Researcher: The target is thioredoxin from Nonlabens, and the binder is a nanobody. Residues are numbered sequentially along each chain.

Target sequence: MSKFGELINTEKPVLLSFFTEWNEESQSMQDILKNVAATLGDQAKVIKINVDKNVELSNALRIKTLPTFILYKSGEMMWRQSGIQDGNALVTLLQQYS

Starting nanobody: EVQLVESGGGLVQPGGSLRLSCAASGVTSDVDEYGWFRQAPGKGREFVATHNVRRGSGRTNYADSVKGRFTISRDNAGNSVYLQMNSLRAEDTAVYYCLFELEFEDFPEVYDDYWGQGTQVTVSS

This is the structural model for those sequences.
């Protein structure tokens, strides 16, 4: 609880991206997410979570398909979507909560 | 906290060489990946070179446009990363940003990216 709360409880928007090494769609997002993070700089955090290494957290958040993205702002879930996402759409989304 | 400072940029003629440096401070957790991205005027930030330490078992990846011309490396202490740029072209003109990807101490394989503020490379005759 407090460890995850510290991860997402910031004034900046935090985008969580759930992936595995074995899932091609979630792996294809890795380079896109680096570009999203680079574009946003200090305005947002983009955090990548390996579901196979974080089973309890992933189950608590009901991660069923990959990739999955969850946006938090000040500890509150503001947005959630599964499947491949457009990098420019993610930048626009995160800027709205910056 | 973690700070990344790029240096080594400048004005160079086509065919010339530059060596970029990225000095990291405040790094207290394991580095999982490091690399370089660049942003040309009016364009998005693009991948140049990365080296994955843990997940990739030492894999180095280069953008197709720079393969054979650019080399990424890291000092033995691990606090500085370099980009050797040879045979420079006008299309290489950009602000170059270094990247460190760190693993969170309390979460296995949860990663956060840290970026520098950039160094300008201009390739012009």
């Amino acid at each position: 609880m407090s460890k995850f709360g510290e991860l997402i409880n910031t004034e900046k928007p935090v985008l969580l991206s759930f992936f595995t090494e074995w899932n091609e769609e979630s792996q294809s997002m890795q380079d896109i997410l680096k570009n999203v993070a680079a574009t946003l700089g200090d305005q947002a955090k983009v955090i990548k979570i390996n579901v196979d290494k974080n089973v309890e957290l992933s189950n608590a958040l009901r991660i069923k398909t990959l990739p999955t993205f969850i946006l938090y702002k000040s500890g509150e879930m503001m947005w959630r979507q599964s499947g491949i996402q457009d990098g420019n759409a993610l930048v626009t989304l995160l800027q709205q909560y910056s | 906290e973690v700070q990344l400072v790029e240096s080594g940029g400048g004005l160079v003629q086509p065919g010339g060489s530059l060596r970029l440096s990225c000095a990291a401070s405040g790094v207290t957790s394991d580095v999982d990946e490091y690399g370089w991205f660049r942003q040309a005027p009016g364009k998005g930030r693009e991948f140049v070179a990365t080296h994955n330490v843990r997940r990739g078992s030492g894999r180095t990846n280069y953008a197709d446009s720079v393969k054979g011309r650019f080399t990424i490396s890291r000092d033995n202490a691990g606090n500085s990363v370099y980009l050797q740029m040879n045979s420079l072209r006008a299309e290489d003109t950009a602000v170059y940003y270094c990247l460190f990807e760190l693993e969170f101490e309390d979460f296995p394989e949860v990663y956060d990216d840290y970026w520098g503020q950039g160094t300008q490379v201009t390739v012009s005759s």

Structures and rankings alike come from a prediction model, and no experiment has checked them.

Researcher: Step 1 makes four mutations in the starting design, our first template: Arg54Ser in CDR2, and Phe107Pro, Pro108Val and Asp112Asn in CDR3. Arg54 has no steady contact. Phe107 lies on the target's Lys3 and Phe4, Pro108 covers its Lys53 and makes a backbone H-bond to its Asn54, and Asp112 forms a salt bridge with its Lys45. What happens?

Modeller: The variant ranks far lower, so the template stays. The model no longer settles on a binding position, which leaves no new contacts to read. Proline's stiff backbone may suit position 107 badly, but four changes at once leave the blame shared.

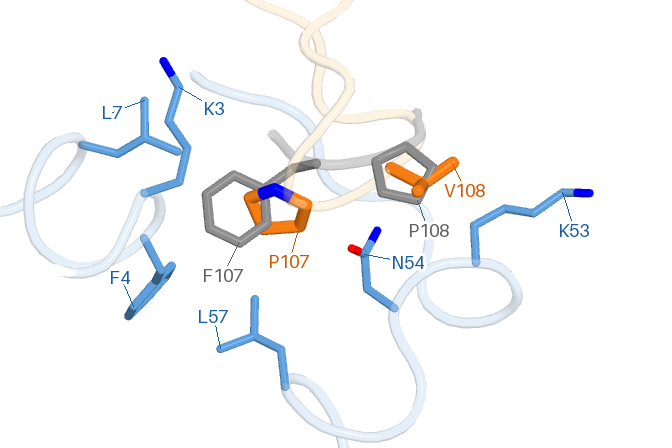
Phe107Pro and Pro108Val (old side chains gray, new ones orange) near the target's Lys3, Phe4, Lys53 and Asn54 (blue). Only one of the repeated predictions is pictured each time, with dashes for its possible hydrogen bonds; the description keeps to bonds found in a majority of the models.

Researcher: Step 2 pairs two CDR3 mutations, Tyr111Phe and Asp113Asn. Tyr111 rests on the target's Phe19 and shares a backbone-to-backbone H-bond with its Lys48. Asp113 has a salt bridge with that same lysine. Does the pair help?

Modeller: Yes, computed binding goes up, and both mutations enter the template. Phe111 keeps Phe19 and the backbone H-bond, and now also lies along Lys48. Asn113 gives up the salt bridge and only grazes the target's Ala37 and Val46. Phenylalanine is less polar than tyrosine, which probably suits a place beside Phe19.

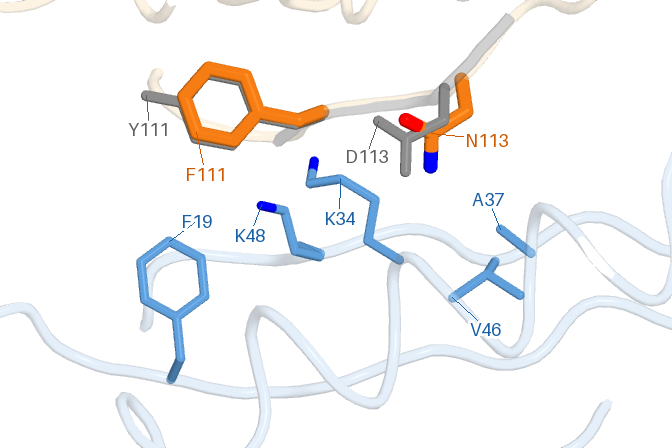
Tyr111Phe and Asp113Asn beside the target's Phe19, Ala37, Val46 and Lys48.

Researcher: Step 3 combines Asp30Arg in CDR1 with Phe107Leu in CDR3. Asp30 touches nothing steadily, while Phe107 still covers the target's Lys3 and Phe4. Where does that lead?

Modeller: The variant ranks higher, and both mutations are carried forward. Yet Arg30 finds no steady partner, and Leu107 keeps Lys3 but loses Phe4. Elsewhere, the binder's Asp32 gains a salt bridge with the target's Lys48, and Asp112 now also rests on its Ile47. The gain may come from these shifts, since contacts at the mutated positions don't explain it.

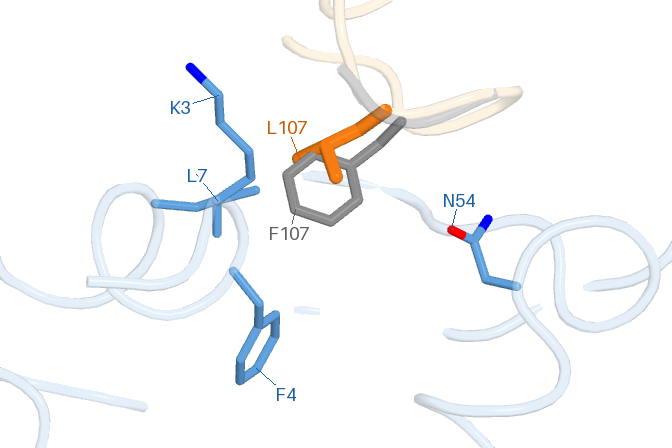
Phe107Leu near the target's Lys3, Phe4, Leu7 and Asn54.

Researcher: Step 4 takes Arg54His and Arg55Asp in CDR2 with Asp106Asn and Asn113Arg in CDR3. In the template, Arg54 now has a salt bridge with the target's Glu21, which Arg55 just brushes. Asp106 has one with its Lys3, and the side chain of Asn113 H-bonds to the backbone of its Val46. What does the model say?

Modeller: The modelled interaction gets much weaker, and the template is unchanged. His54 still H-bonds to Glu21, but Asp55 has no steady contact and Asn106 hardly reaches Lys3. Arg113 keeps the H-bond to Val46's backbone while sitting close to Lys48, another positive charge. The likely trouble is charge: the set removes a negative group and adds a positive one among the target's lysines.

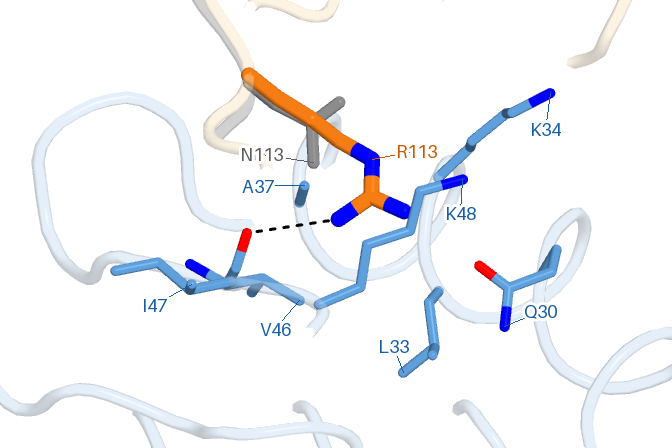
Asn113Arg near the target's Ala37, Val46, Ile47 and Lys48.

Researcher: Step 5 tries Arg54Asn in CDR2 with Pro108Glu and Asp112Ala in CDR3. Arg54 holds the target's Glu21 by a salt bridge, Pro108 makes its backbone H-bond to the target's Asn54, and Asp112 pairs with Lys45 and rests on Ile47. Up or down?

Modeller: Down: the variant ranks lower and is dropped. Glu108 gains a salt bridge with the target's Lys53 and keeps the backbone H-bond. Against that, the new Asn54 has no steady contact, Ala112 merely skims Val46 and Ile47, and the binder's Asp32 and Glu101 lose their salt bridges with the target's Lys48 and Lys34. One new charge pair probably doesn't repay several lost ones.

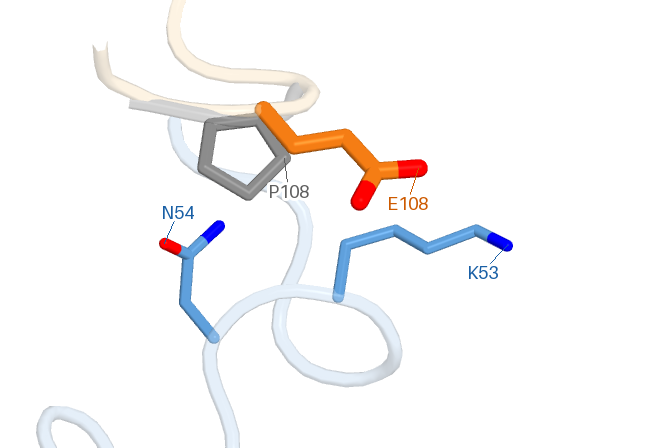
Pro108Glu near the target's Lys53 and Asn54.

Researcher: Step 6 has Glu33Gly in CDR1, Gly56Asn in CDR2, and Phe104Ile and Pro108Glu in CDR3. Glu33 has a salt bridge with the target's Lys34, Gly56 touches nothing steadily, Phe104 rests on Leu7 and Ile47, and Pro108 has only its backbone H-bond to the target's Asn54. How does this set fare?

Modeller: Computed binding goes up, and all four mutations join the template. At the mutated positions the contacts mostly shrink: Gly33 just brushes Lys34, Asn56 stays idle, Ile104 keeps only Leu7, and Glu108 keeps only the backbone H-bond. In CDR2, however, Thr50 gains an H-bond to the target's Asp31 and Asn52 settles on its Gln30. Those new polar contacts may account for the gain.

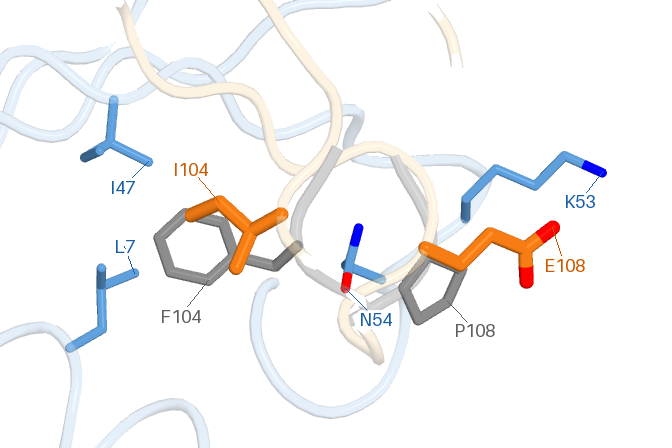
Phe104Ile and Pro108Glu near the target's Leu7, Ile47, Lys53 and Asn54.

Researcher: Step 7 joins Asp32Pro in CDR1 to Asp112Ala in CDR3. Each aspartate has a salt bridge, Asp32 with the target's Lys48 and Asp112 with its Lys45, and Asp112 also rests on Ile47. What does losing both do?

Modeller: Almost nothing: the variant ranks level with the template, which stays. Pro32 has no steady contact and Ala112 only grazes Val46 and Ile47. Meanwhile the binder's Arg30 pairs with the target's Glu21, and Arg54 moves its salt bridge from Glu21 to Glu24. New charge pairs may be offsetting the lost ones.

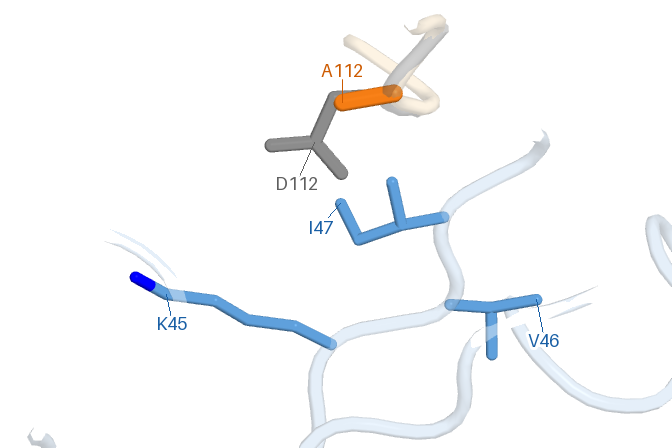
Asp112Ala near the target's Lys45, Val46 and Ile47.

Researcher: Step 8 keeps Asp112Ala but couples it with Arg54Asn in CDR2. Arg54 lies on the target's Glu21 with a salt bridge, and Asp112 has its usual Lys45 and Ile47. And now?

Modeller: The modelled interaction gets weaker, so neither mutation is kept. Asn54 H-bonds to the target's Gln27, and the neighboring Arg55 takes over the salt bridge with Glu21. Ala112 again has only a glancing touch. With Glu21 still paired, the lost salt bridge to Lys45 looks the likelier cost, though this step can't separate the two.

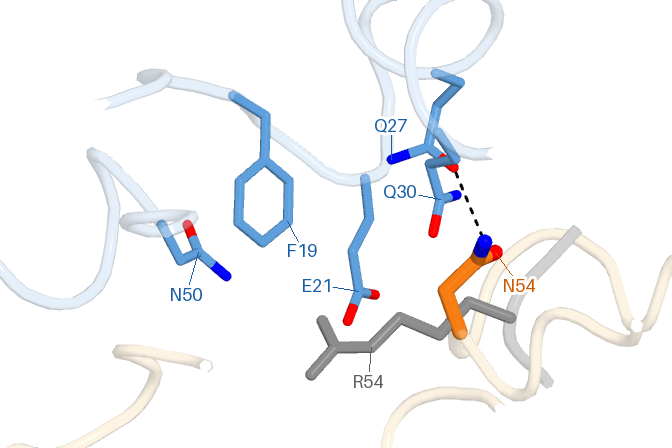
Arg54Asn near the target's Phe19, Glu21, Gln27 and Gln30.

Researcher: Step 9 brings Asn52His in CDR2 and Leu99Trp, Phe111Pro and Asn113Met in CDR3. Asn52 rests on the target's Gln30 and H-bonds to Asp31 and Lys34. Leu99 covers Lys34, Phe111 has Phe19, Lys48 and the backbone pairing, and Asn113 lies on Ala37 and H-bonds to Val46's backbone. What comes out?

Modeller: The variant ranks far lower, with no dependable placement on the target, and the template stands. Proline tends to break backbone pairing, so Phe111Pro is a plausible culprit, but the other three can't be cleared.

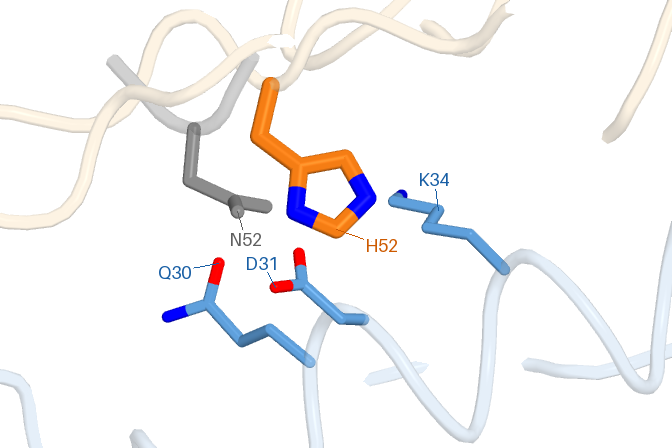
Asn52His near the target's Gln30, Asp31 and Lys34.

Researcher: Step 10 is Arg54Tyr in CDR2 with Val110Ala in CDR3. Arg54 has its salt bridge with the target's Glu21, and Val110 rests on Ile49. Can a tyrosine stand in for the arginine here?

Modeller: Not in this pairing: computed binding goes down sharply, and the template holds. Tyr54 lies on Phe19 and Glu21 without a salt bridge, and Ala110 still reaches Ile49. Thr50 also loses its H-bond to the target's Asp31. Alanine's smaller side chain may cover Ile49 less well, but the contacts don't fully explain so large a fall.

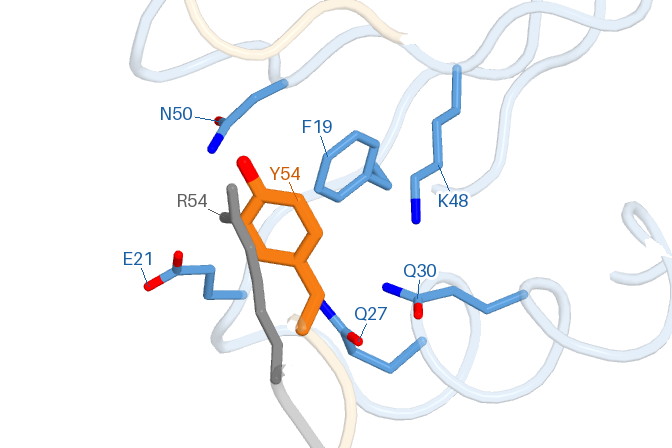
Arg54Tyr near the target's Phe19, Glu21, Gln27 and Gln30.

Researcher: Step 11 goes the other way in size at position 110, with Val110Tyr in CDR3 and Arg54Lys in CDR2. The old contacts are the same: Ile49 for Val110, Glu21 for Arg54. Any change?

Modeller: No real change in rank, so the template remains. Tyr110 spreads over the target's Phe4, Leu7, Ile47, Ile49 and Asn54, while Lys54 finds no steady contact. The wide aromatic contact may be making up for the lost salt bridge.

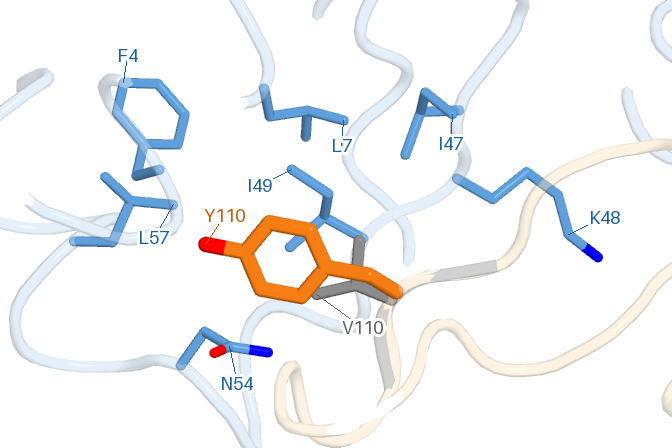
Val110Tyr near the target's Phe4, Leu7, Ile47, Ile49 and Asn54.

Researcher: Step 12 puts together Gly33Tyr in CDR1, Asn52Ser in CDR2 and Glu108Ile in CDR3. Gly33 barely meets the target's Lys34, Asn52 has Gln30, Asp31 and Lys34, and Glu108 makes the backbone H-bond to the target's Asn54. How does it rank?

Modeller: Far lower, and the predicted complex loses its definition. The template is kept. Tyrosine is much larger than glycine and may crowd the surface around Lys34, though any of the three could contribute.

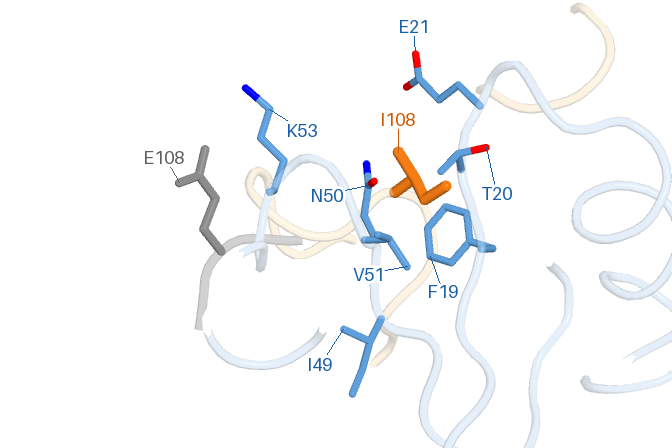
Glu108Ile, laid onto the earlier design's pose, near the target's Ile49, Asn50 and Lys53.

Researcher: Step 13 returns to Val110Ala and adds Asn113Pro, both in CDR3. Val110 sits on the target's Ile49, and Asn113 touches Ala37 and H-bonds to the backbone of Val46. What now?

Modeller: The modelled interaction gets much weaker, again without a trustworthy position, and nothing is carried over. Proline's side chain can't make the H-bond that Asn113 makes, which is a likely part of the loss. Val110Ala may add to it.

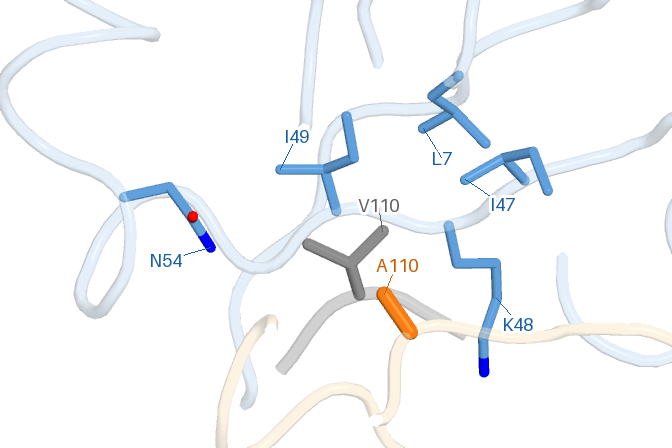
Val110Ala, laid onto the earlier design's pose, near the target's Leu7, Ile47, Ile49 and Asn54.

Researcher: Step 14 groups Asp32Pro in CDR1, Arg54Asn in CDR2 and Leu102Ala in CDR3. Asp32 pairs with the target's Lys48, Arg54 with its Glu21, and Leu102 has no steady contact. Does the group hold up?

Modeller: It does better than that: the variant ranks higher, and all three mutations enter the template. Pro32 just brushes the target's Gln30, Asn54 rests on Gln27, and Ala102 stays idle. The binder's Arg30 now has a salt bridge with Glu21, and Arg55 adds a backbone H-bond to it. Arg30 probably covers for the lost arginine at 54.

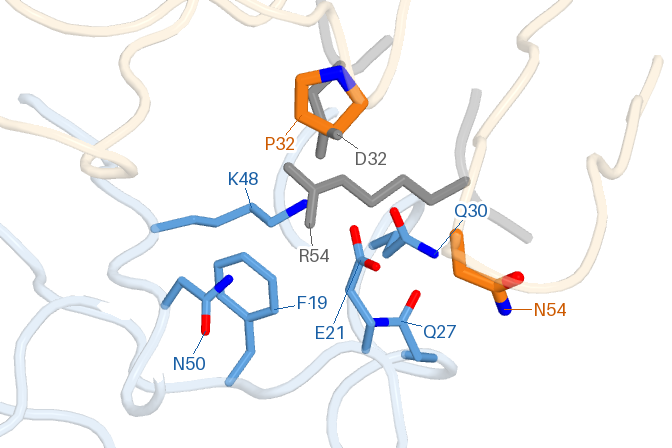
Asp32Pro and Arg54Asn near the target's Glu21, Gln27, Gln30 and Lys48.

Researcher: Step 15 changes Arg30Ser in CDR1 and Glu101Val, Leu107Pro and Glu109Pro in CDR3. Arg30 pairs with the target's Glu21, Glu101 with both Lys34 and Lys48, and Leu107 rests on Lys3. Glu109 lies on Asn50 and Lys53 and is backbone-paired with Asn50. What is the result?

Modeller: Computed binding goes down steeply, no clear complex forms, and the template survives. Serine and valine carry no charge, so the salt bridges of Arg30 and Glu101 can't form. That is a likely cause, alongside two new prolines.

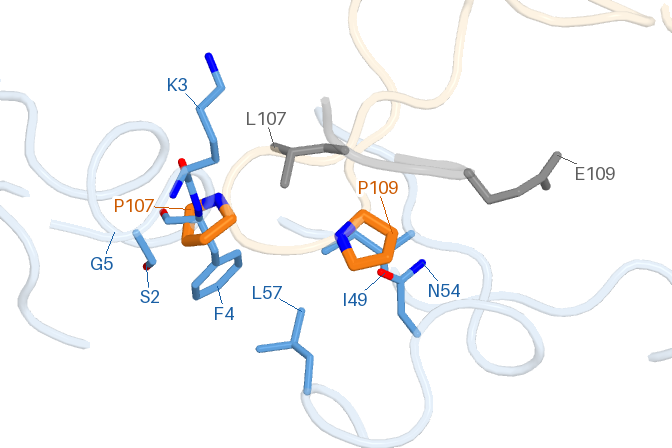
Leu107Pro and Glu109Pro, laid onto the earlier design's pose, near the target's Lys3, Phe4, Ile49 and Asn54.

Researcher: Step 16 sets Asn52Thr in CDR2 beside Asp112Asn in CDR3. Asn52 has Gln30, Asp31 and Lys34 on the target, and Asp112 has Lys45 and Ile47. Are these gentle swaps tolerated?

Modeller: Not fully: the variant ranks lower and is set aside. Thr52 keeps Gln30 but loses both H-bonds, and Asn112 keeps Ile47 but not the salt bridge. Neutral asparagine can't replace aspartate's charge opposite Lys45, a probable share of the loss.

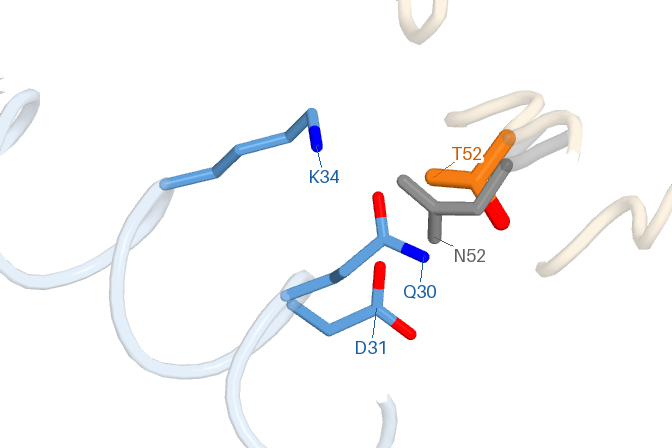
Asn52Thr near the target's Gln30, Asp31 and Lys34.

Researcher: Which design is best overall, then?

Modeller: The template from step 14, which ranks far higher than the starting design.

Final nanobody: EVQLVESGGGLVQPGGSLRLSCAASGVTSRVPGYGWFRQAPGKGREFVATHNVNRNSGRTNYADSVKGRFTISRDNAGNSVYLQMNSLRAEDTAVYYCLFEAEIEDLEEVFDNYWGQGTQVTVSS

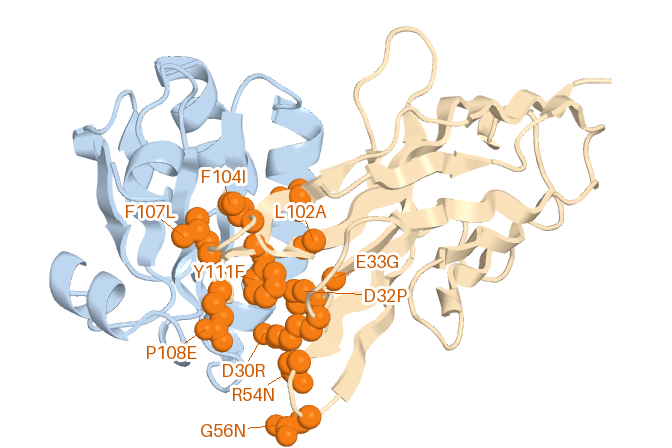
The whole complex, with the target pale blue, the nanobody pale orange, and side chains that differ from the start as orange spheres.

Researcher: What does this target want from a binder?

Modeller: The predictions favor acids facing its lysines: Glu101 toward Lys34 and Lys48, and Asp112 toward Lys45. No change at 112 ever ranks higher, though none is tested alone. Glu21 wants a positive partner, and Arg30 can serve when 54 is asparagine.

In CDR2, Asn52 suits the polar patch of Gln30, Asp31 and Lys34; histidine, serine and threonine all appear in lower-ranked sets. In CDR3, position 111 favors an aromatic side chain against Phe19, and 104 a greasy one against Leu7. Position 110 favors valine, with tyrosine about equal and alanine in two large falls. At 113, asparagine fits, while arginine, methionine and proline all come with large losses.

Avoid proline at 107, 109, 111 and 113, and extra positive charge near Lys48. Most of these mutations arrive in groups, so each lesson is a lead to test singly.